Substitutions in an antibody Fv directed at a DUF1828 domain-containing protein

The binder covered a surface of the DUF1828 domain-containing protein from Dolosigranulum pigrum where strands bearing aromatic and aliphatic side chains adjoin an acidic stretch of loop and helix. All structures and effects on binding described here were computed rather than measured, and are at best reasonable guesses.

Target sequence: MTDEIISIRKLENTSPHFTVYELLTDRLNHINDHIVIYKVVNNQGQSYLEDDGWTLNELKMYGIKISGSVSERIYELLADHHVYRGFEQDNLYTGICSEDEIGDEVTSLLDVISSIYKEFLE

Starting Fv: VH: QVQLVQSGAEVKKPGASVKVSCKASGYTFTSYRINWMRQAPGQGLEWMGWINPKSGKTTYADKFQGRVTFTLDTSISTAYMELSRLRSDDTAVYYCARSHRSPTFFDYWGQGTLVTVSS VL: DVVMTQSPLSLPVTLGQPASISCRSSQSLLFIDGNNYLHWYLQKPGQSPQLLIYLASRRASGVPDRFSGSGSGTDFTLKISRVEAEDVGVYYCMQSFQEPLTFGQGTKLEIK

Co-folded model of the target and the binder:
């Protein structure tokens, strides 16, 4: 567990092809709730991190359309942090992470989530 | 402007060592891995491994394990590749390229350094 | 090791005509995040390689839209809709699904 992870919970009833861990972090969002991210692990032990779509859907809940200059700005933030946007689910995710470097990927994902909240919701 | 500038061409004899430098500019050096590839004359590309400038961690492809060493001087944003016990089939152009941790792809490459090993 | 096989190895093309290059991997490059860890590079004569396409289908910054990538799993294609003189060079696919990172043998594109 990295310095930024308060707790880890294995989620039940996900898939025969992967296991999902919920990571409660010490980072706070725009309303002072703890940011939650997920570690998804395949049957071969390879993993990635994602936000399950919470970040971009929060923007949409506040009436922010992810198009034009907003979309361009979000793309820039994601690229700066090596984080990607899912085509259909609007989730933010990393690429394949090794276990010994997963802490840096946690930091990258949390940094971009925090930057998006700060720039668009604060 | 992201730029990777490598040291000049080298001519070496079998059994010697060579050290190639790769100086980075235009980005935060510690945010990206430096990967090393080589390309023998008329041949394709071969990945040799990477170094992470943030942690100093290295990975070497098995073929080069024991003969190659990656090092850094972060004060001048420079990575080094040293290949020892050179053989004539080590004659190649050696490239550095940056990548982020994952997914690994090489968005900027150095200009290449020709190392010629001949008796 | 993941073996990457390109075809054709030599590709003469008439200016203005389309070109297509195939890349096949010895195992699936599709990860549970939905991405294929397959990338395309162009090495122009006398130059270092440059990134064209990453994650199978995403164009790198500054790459013209006449370049497109497609495919999934083990079978991937790079297409050039209208070949221009500056497209001459050797095209490589590369996988980063697992280490060691491996390249295809290259496809030399020439204007006939």
């Amino acid at each position: 567990m990295t310095d930024e992870i308060i707790s880890i919970r294995k989620l039940e009833n996900t898939s025969p092809h992967f296991t999902v861990y919920e990571l409660l972090t010490d980072r706070l969002n725009h309303i002072n709730d703890h940011i939650v991210i997920y570690k998804v692990v395949n049957n071969q032990g390879q993993s990635y991190l994602e936000d399950d779509g919470w970040t971009l859907n929060e923007l949409k809940m506040y009436g922010i359309k992810i198009s034009g200059s907003v979309s361009e700005r979000i793309y820039e933030l994601l690229a700066d942090h090596h984080v990607y946007r899912g085509f259909e689910q609007d989730n933010l995710y990393t690429g394949i992470c090794s276990e010994d470097e997963i802490g840096d990927e946690v930091t990258s994902l949390l940094d971009v989530i925090s930057s998006i909240y700060k720039e668009f919701l604060e | 402007q992201v730029q990777l500038v490598q040291s000049g061409a080298e001519v070496k004899k079998p059994g010697a060592s060579v050290k190639v430098s790769c100086k980075a500019s235009g980005y935060t050096f510690t945010s990206y891995r430096i990967n090393w590839m080589r390309q023998a004359p008329g041949q394709g590309l071969e990945w040799m491994g990477w170094i992470n400038p943030k942690s100093g961690k290295t990975t070497y492809a098995d073929k080069f394990q024991g003969r190659v060493t990656f090092t850094l001087d972060t004060s001048i944003s420079t990575a080094y590749m040293e290949l020892s016990r050179l053989r004539s089939d080590d004659t190649a152009v050696y490239y550095c390229a940056r990548s982020h941790r994952s997914p690994t792809f090489f968005d900027y490459w150095g200009q290449g350094t020709l190392v010629t090993v001949s008796s | 090791d993941v073996v990457m096989t390109q075809s054709p190895l030599s590709l003469p093309v008439t200016l203005g005509q389309p070109a297509s290059i195939s890349c096949r991997s010895s195992q699936s490059l599709l990860f549970i995040d939905g991405n294929n860890y397959l990338h395309w590079y162009l090495q122009k004569p006398g130059q270092s390689p440059q990134l064209l396409i990453y994650l199978a289908s995403r164009r790198a910054s500054g790459v013209p839209d006449r370049f497109s990538g497609s495919g999934s799993g083990t079978d991937f294609t790079l297409k050039i809709s209208r070949v221009e003189a500056e497209d001459v060079g050797v095209y490589y696919c590369m996988q980063s699904f697992q280490e060691p990172l491996t390249f295809g043998q290259g496809t030399k594109l020439e204007i006939k």

Numbering is sequential along each chain; binder residues are marked VH or VL, and unmarked residues belong to the target. Initially, CDR-L1 lay against the strands around Tyr48 and Tyr93, while CDR-H3 covered His82, Tyr84, Gly95 and Ile96. Basic VH side chains formed salt bridges with Asp100, Glu101, Asp104 and Glu105.

1. The first design carried VH Pro103→Leu + VH Thr104→Arg. The proline had rested on Tyr84 and Gly95, whereas the threonine had no stable contact. The pair was evaluated for its effect on binding, and the prediction was favorable, making this the running best. The leucine retained Tyr84 and the arginine grazed Ile96. VH His100 gained a hydrogen bond to His82 as VH Ser102 lost one to Ile96, suggesting that the loop had resettled.

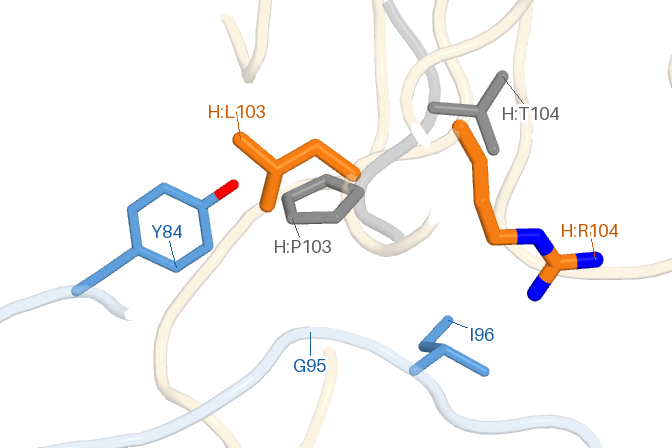
VH Pro103→Leu + VH Thr104→Arg, with old side chains in gray, new ones in orange, and target Tyr84, Gly95 and Ile96 in blue. Each close-up shows one of several predicted models, with close polar atoms joined by dashes; the text goes by what most predictions agree on, which may be fewer bonds.

2. VH His100→Asp + VH Leu103→Asp + VL Ile32→Val altered a histidine bonded to His82 and Tyr84, a leucine against Tyr84, and an isoleucine among Phe18, Val40, Val41, Asn42 and Tyr48. In silico, the combination lowered affinity sharply and was discarded. No reliable complex emerged, perhaps because carboxylates beside Tyr84 were costly to desolvate, although the shorter valine may have contributed.

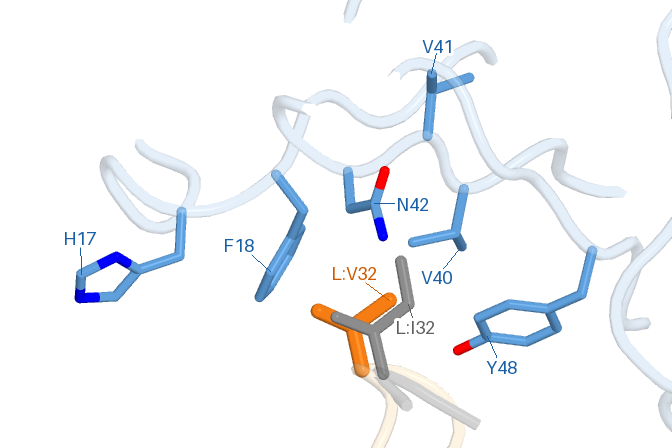
VL Ile32→Val with target Phe18, Val40, Val41, Asn42 and Tyr48.

3. VH Arg101→Ser + VL Tyr37→Leu replaced an arginine that engaged Glu105 and Ser108 and a tyrosine hydrogen-bonded to the Ile96 backbone. These substitutions were expected to lower affinity greatly and were dropped. The binder could not be placed with confidence; loss of the Glu105 salt bridge, the tyrosine hydroxyl or both was a plausible cause.

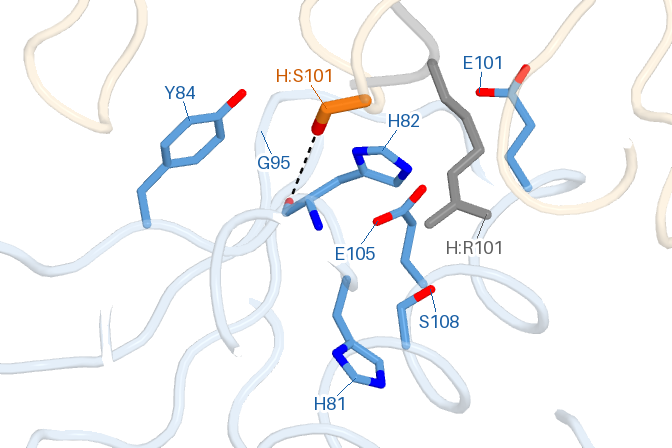
VH Arg101→Ser with target Glu101, Glu105 and Ser108.

4. VH Ser102→Leu changed a residue lying against Gly95. Relative to the running best, it seemed in the model to strongly disfavor complex formation, and serine was retained. No dependable structure resulted, but the close approach to the target backbone probably left too little room for leucine.

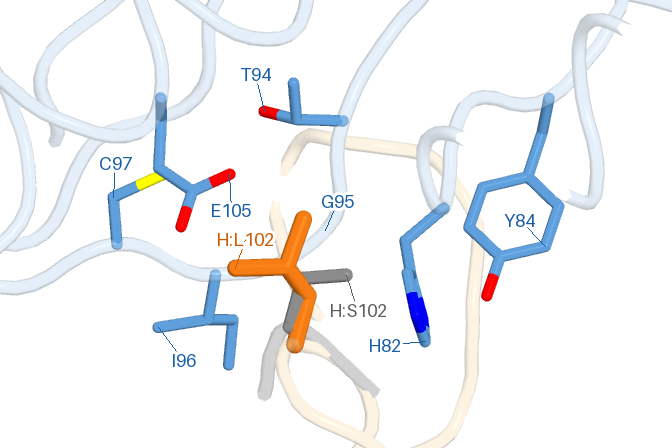
VH Ser102→Leu with target His82, Thr94, Gly95 and Ile96.

5. In VH Arg104→Asn + VL Ile32→Leu, the arginine had brushed Ile96 and the isoleucine had occupied the patch around Phe18. Compared with the running best, this design showed a predicted loss of affinity and was set aside. The asparagine found no lasting partner, and the leucine kept Phe18, Asn42 and Tyr48 but lost Val40 and Val41. Isoleucine's branching may fit better, though VH His100 also lost its hydrogen bond to Tyr84.

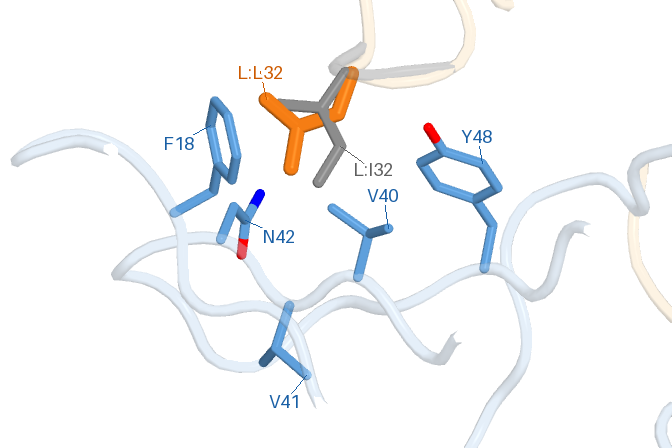
VL Ile32→Leu with target Phe18, Val40, Val41, Asn42 and Tyr48.

6. VL Phe97→Leu replaced a residue that leaned on Gln46 and bonded to it through its own backbone. The computed effect on binding was favorable, and this design became the running best. Leucine kept the hydrogen bond without the packing. The ring was apparently dispensable, but the contacts did not explain the gain.

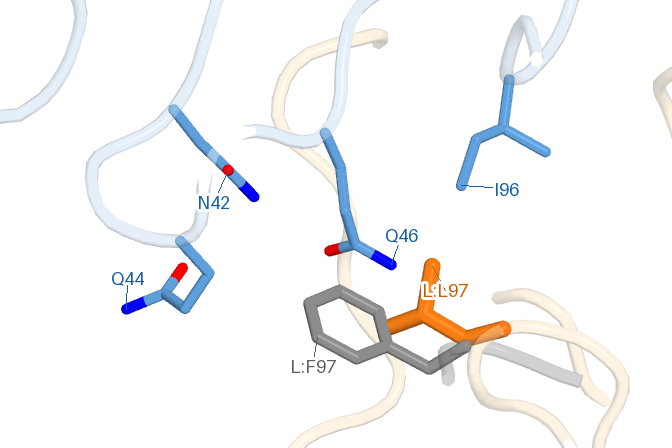
VL Phe97→Leu with target Asn42, Gln44, Gln46 and Ile96.

7. VH Phe106→Leu + VL Ser96→Thr involved residues without persistent target contacts. In silico, the pair raised affinity, and both were carried forward. Neither new side chain engaged the target, but VH Ser55 gained a hydrogen bond to Asp100. The benefit may have been indirect, arising from packing within the Fv.

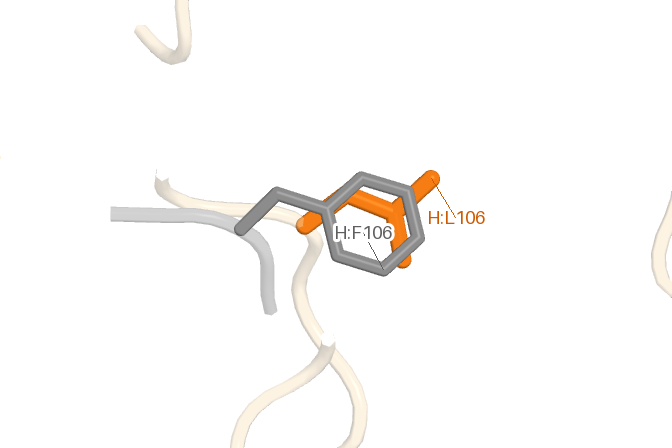
VH Phe106→Leu, with no target residue near enough to be drawn.

8. VH Ser55→Asn + VL Tyr37→Trp + VL Gln98→Ser changed, respectively, hydrogen-bond partners of Asp100 and the Ile96 backbone, and a glutamine skimming Gln46. The set was expected to lower affinity and was not kept. Asparagine still bonded to Asp100, while serine made no regular contact. Tryptophan lay on Gly95 and Ile96 without the backbone hydrogen bond. That loss, or the separation of VH His100 from Tyr84, may have been responsible.

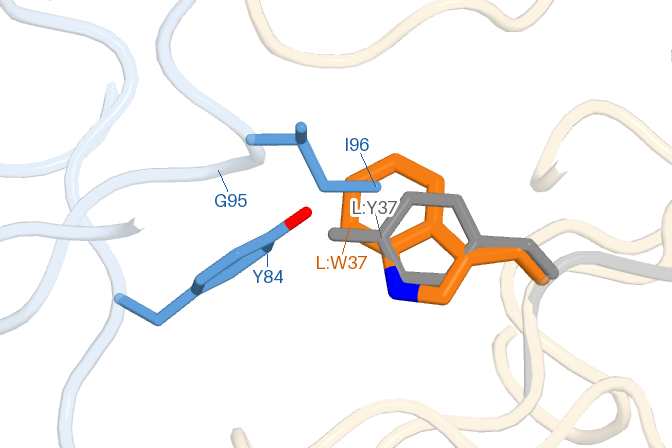
VL Tyr37→Trp with target Tyr84, Gly95 and Ile96.

9. In VH Phe105→Pro + VL Asn35→Asp + VL Thr96→Ser, only the asparagine had a steady target contact, a hydrogen bond to Tyr93. The combination seemed to favor modelled complex formation and became the running best. Aspartate kept the bond and also packed against Tyr93; the proline and restored serine stayed unengaged. VH Tyr32 gained a hydrogen bond to His82, while CDR-H2 lost hydrogen bonds to Asp100. A charged acceptor for Tyr93 or a stiffer CDR-H3 could have helped.

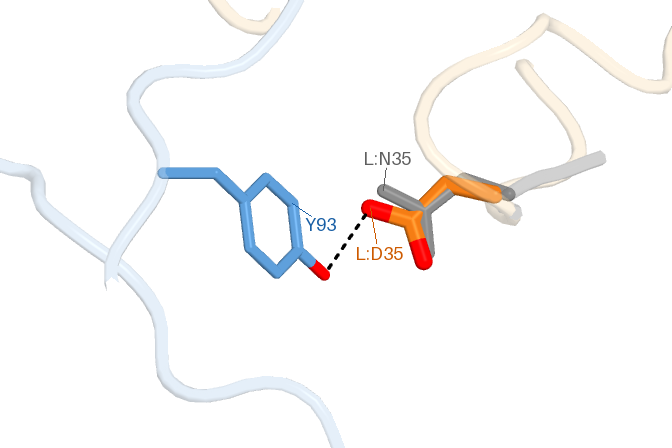
VL Asn35→Asp with target Tyr93.

10. VH Ser102→Asn + VL Asp35→Tyr replaced the serine against Gly95 and Ile96 and the aspartate bonded to Tyr93. Compared with the running best, this binder showed a large predicted loss of affinity and was rejected. Asparagine added hydrogen bonds to Glu105 and the backbones of His82 and Thr94. The tyrosine still bonded to Tyr93, but VL Arg58 no longer did. Crowding at VH position 102, as suspected for leucine, may have outweighed the added bonds.

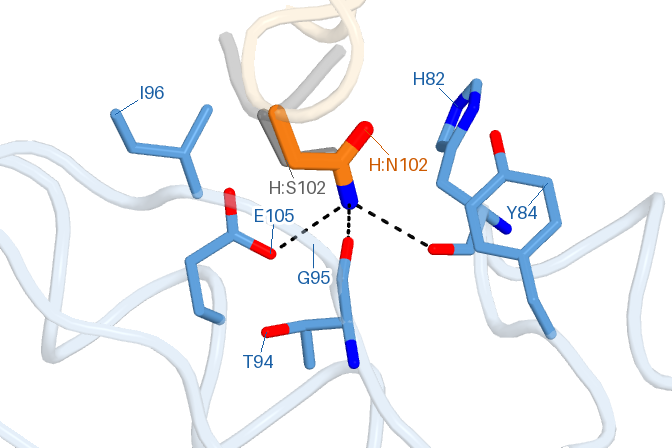
VH Ser102→Asn with target His82, Thr94, Gly95, Ile96 and Glu105.

11. VH Leu103→Val + VL Phe31→Arg + VL Ile32→Val altered the leucine on Tyr84, a phenylalanine spanning Gln46, Ser47, Tyr48 and Ile96, and the isoleucine beside Phe18. The prediction for binding was strongly unfavorable, so the running best stood. The arrangement of the complex was uncertain. Each substitution reduced nonpolar surface, which probably weakened packing.

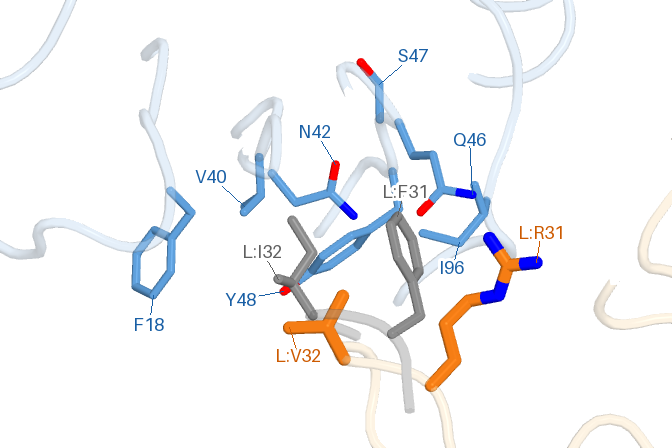
VL Phe31→Arg + VL Ile32→Val with target Phe18, Val40, Gln46, Tyr48 and Ile96.

12. VL Tyr37→Ser + VL Arg58→Ile replaced the tyrosine on Ile96 and an arginine that lay against Tyr84 and bonded to Tyr93. In silico, affinity fell steeply, and neither substitution was retained. No trustworthy binding mode was found. Serine was presumably too short to reach Ile96, and isoleucine offered no side-chain donor for Tyr93.

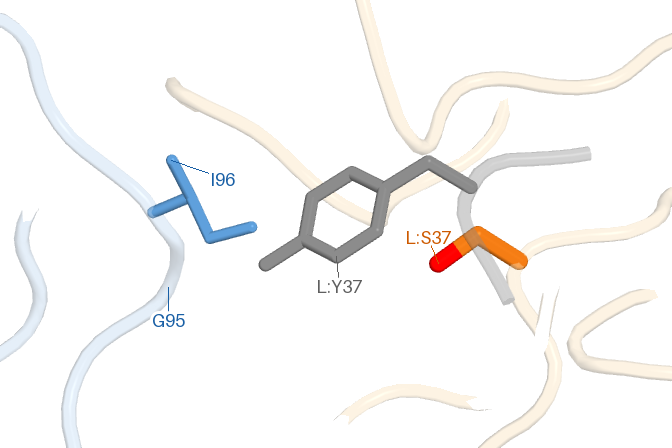
VL Tyr37→Ser with target Gly95 and Ile96.

13. VH Asn52→Tyr + VH His100→Tyr + VL Leu97→Phe changed residues contacting Glu101, His82 and Gln46, respectively. Together they were expected to leave affinity about the same, and the running best was unchanged. VH Tyr52 bonded to Asp104 instead, VH Tyr100 kept His82 and reached Ser108, and VL Phe97 regained packing on Gln46. Since leucine had been preferred in design 6, opposing effects may have cancelled.

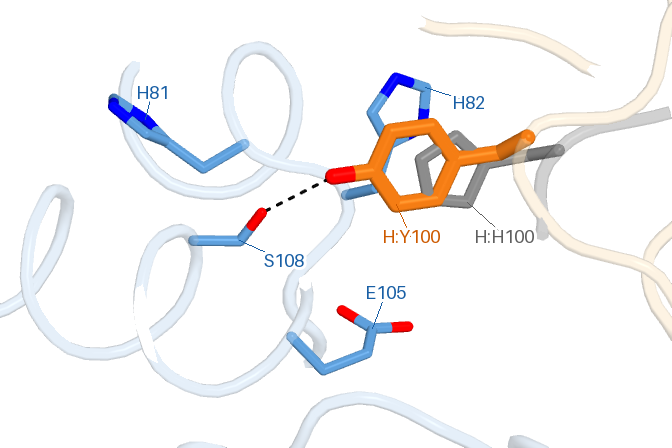
VH His100→Tyr with target His81, His82, Glu105 and Ser108.

14. VL Asp33→Val changed a residue resting against Tyr48 and Tyr93. Compared with the running best, the design showed a large computed loss of affinity and was discarded. Valine touched the same tyrosines, but VL Ile32 lost Val41 and VL Asp35 lost its packing on Tyr93. The aspartate may therefore have shaped CDR-L1 for its neighbors.

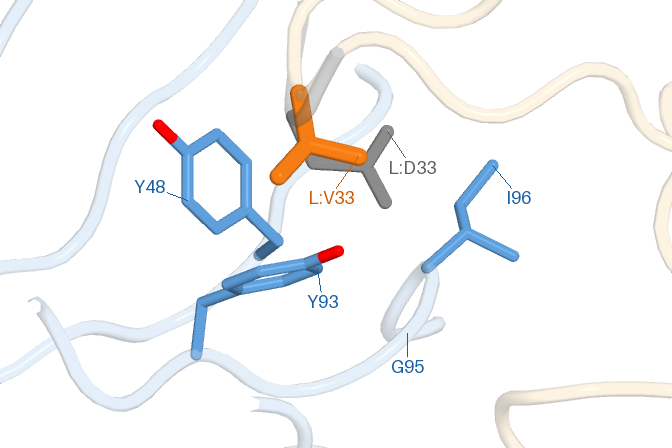
VL Asp33→Val with target Tyr48, Tyr93, Gly95 and Ile96.

Design 9 was the best overall and was predicted to bind far better than the starting Fv. It carried VH Pro103→Leu + VH Thr104→Arg + VH Phe105→Pro + VH Phe106→Leu + VL Asn35→Asp + VL Phe97→Leu.

Final Fv: VH: QVQLVQSGAEVKKPGASVKVSCKASGYTFTSYRINWMRQAPGQGLEWMGWINPKSGKTTYADKFQGRVTFTLDTSISTAYMELSRLRSDDTAVYYCARSHRSLRPLDYWGQGTLVTVSS VL: DVVMTQSPLSLPVTLGQPASISCRSSQSLLFIDGDNYLHWYLQKPGQSPQLLIYLASRRASGVPDRFSGSGSGTDFTLKISRVEAEDVGVYYCMQSLQEPLTFGQGTKLEIK

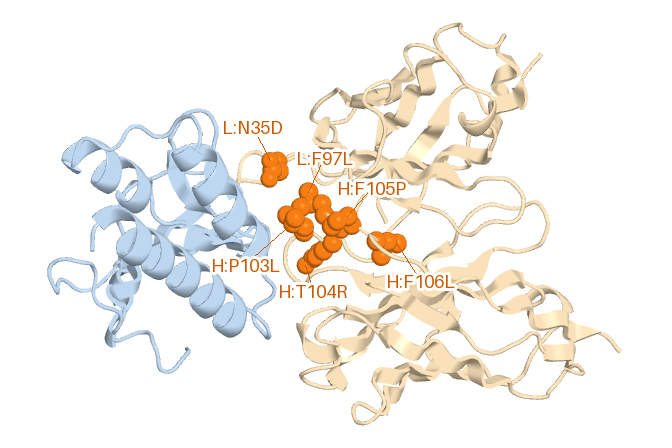
The final complex, with the target in pale blue, the binder in pale orange, and side chains differing from the start as orange spheres.

On the target's strands, the predictions favored nonpolar packing by VL Phe31 and VL Ile32, aspartate at VL position 33, and hydrogen bonds to Tyr93 from VL Asp35 and VL Arg58. Around Gly95 and Ile96, they favored the small VH Ser102 and the hydroxyl-bearing ring of VL Tyr37, with VH Leu103 on nearby Tyr84. The acidic stretch was matched by VH Arg33, VH Lys54, VH Lys57 and VH Arg101, of which only the last was varied.

The clearest substitutions to avoid, each tested alone, were a bulky leucine at VH position 102 and valine at VL position 33. Combined substitutions also argued against acids beside Tyr84 and against replacing VH Arg101, VL Ile32 or VL Tyr37. Predicted gains came from designs that preserved this core while adjusting CDR-H3 beyond VH Ser102 and the margins of the interface.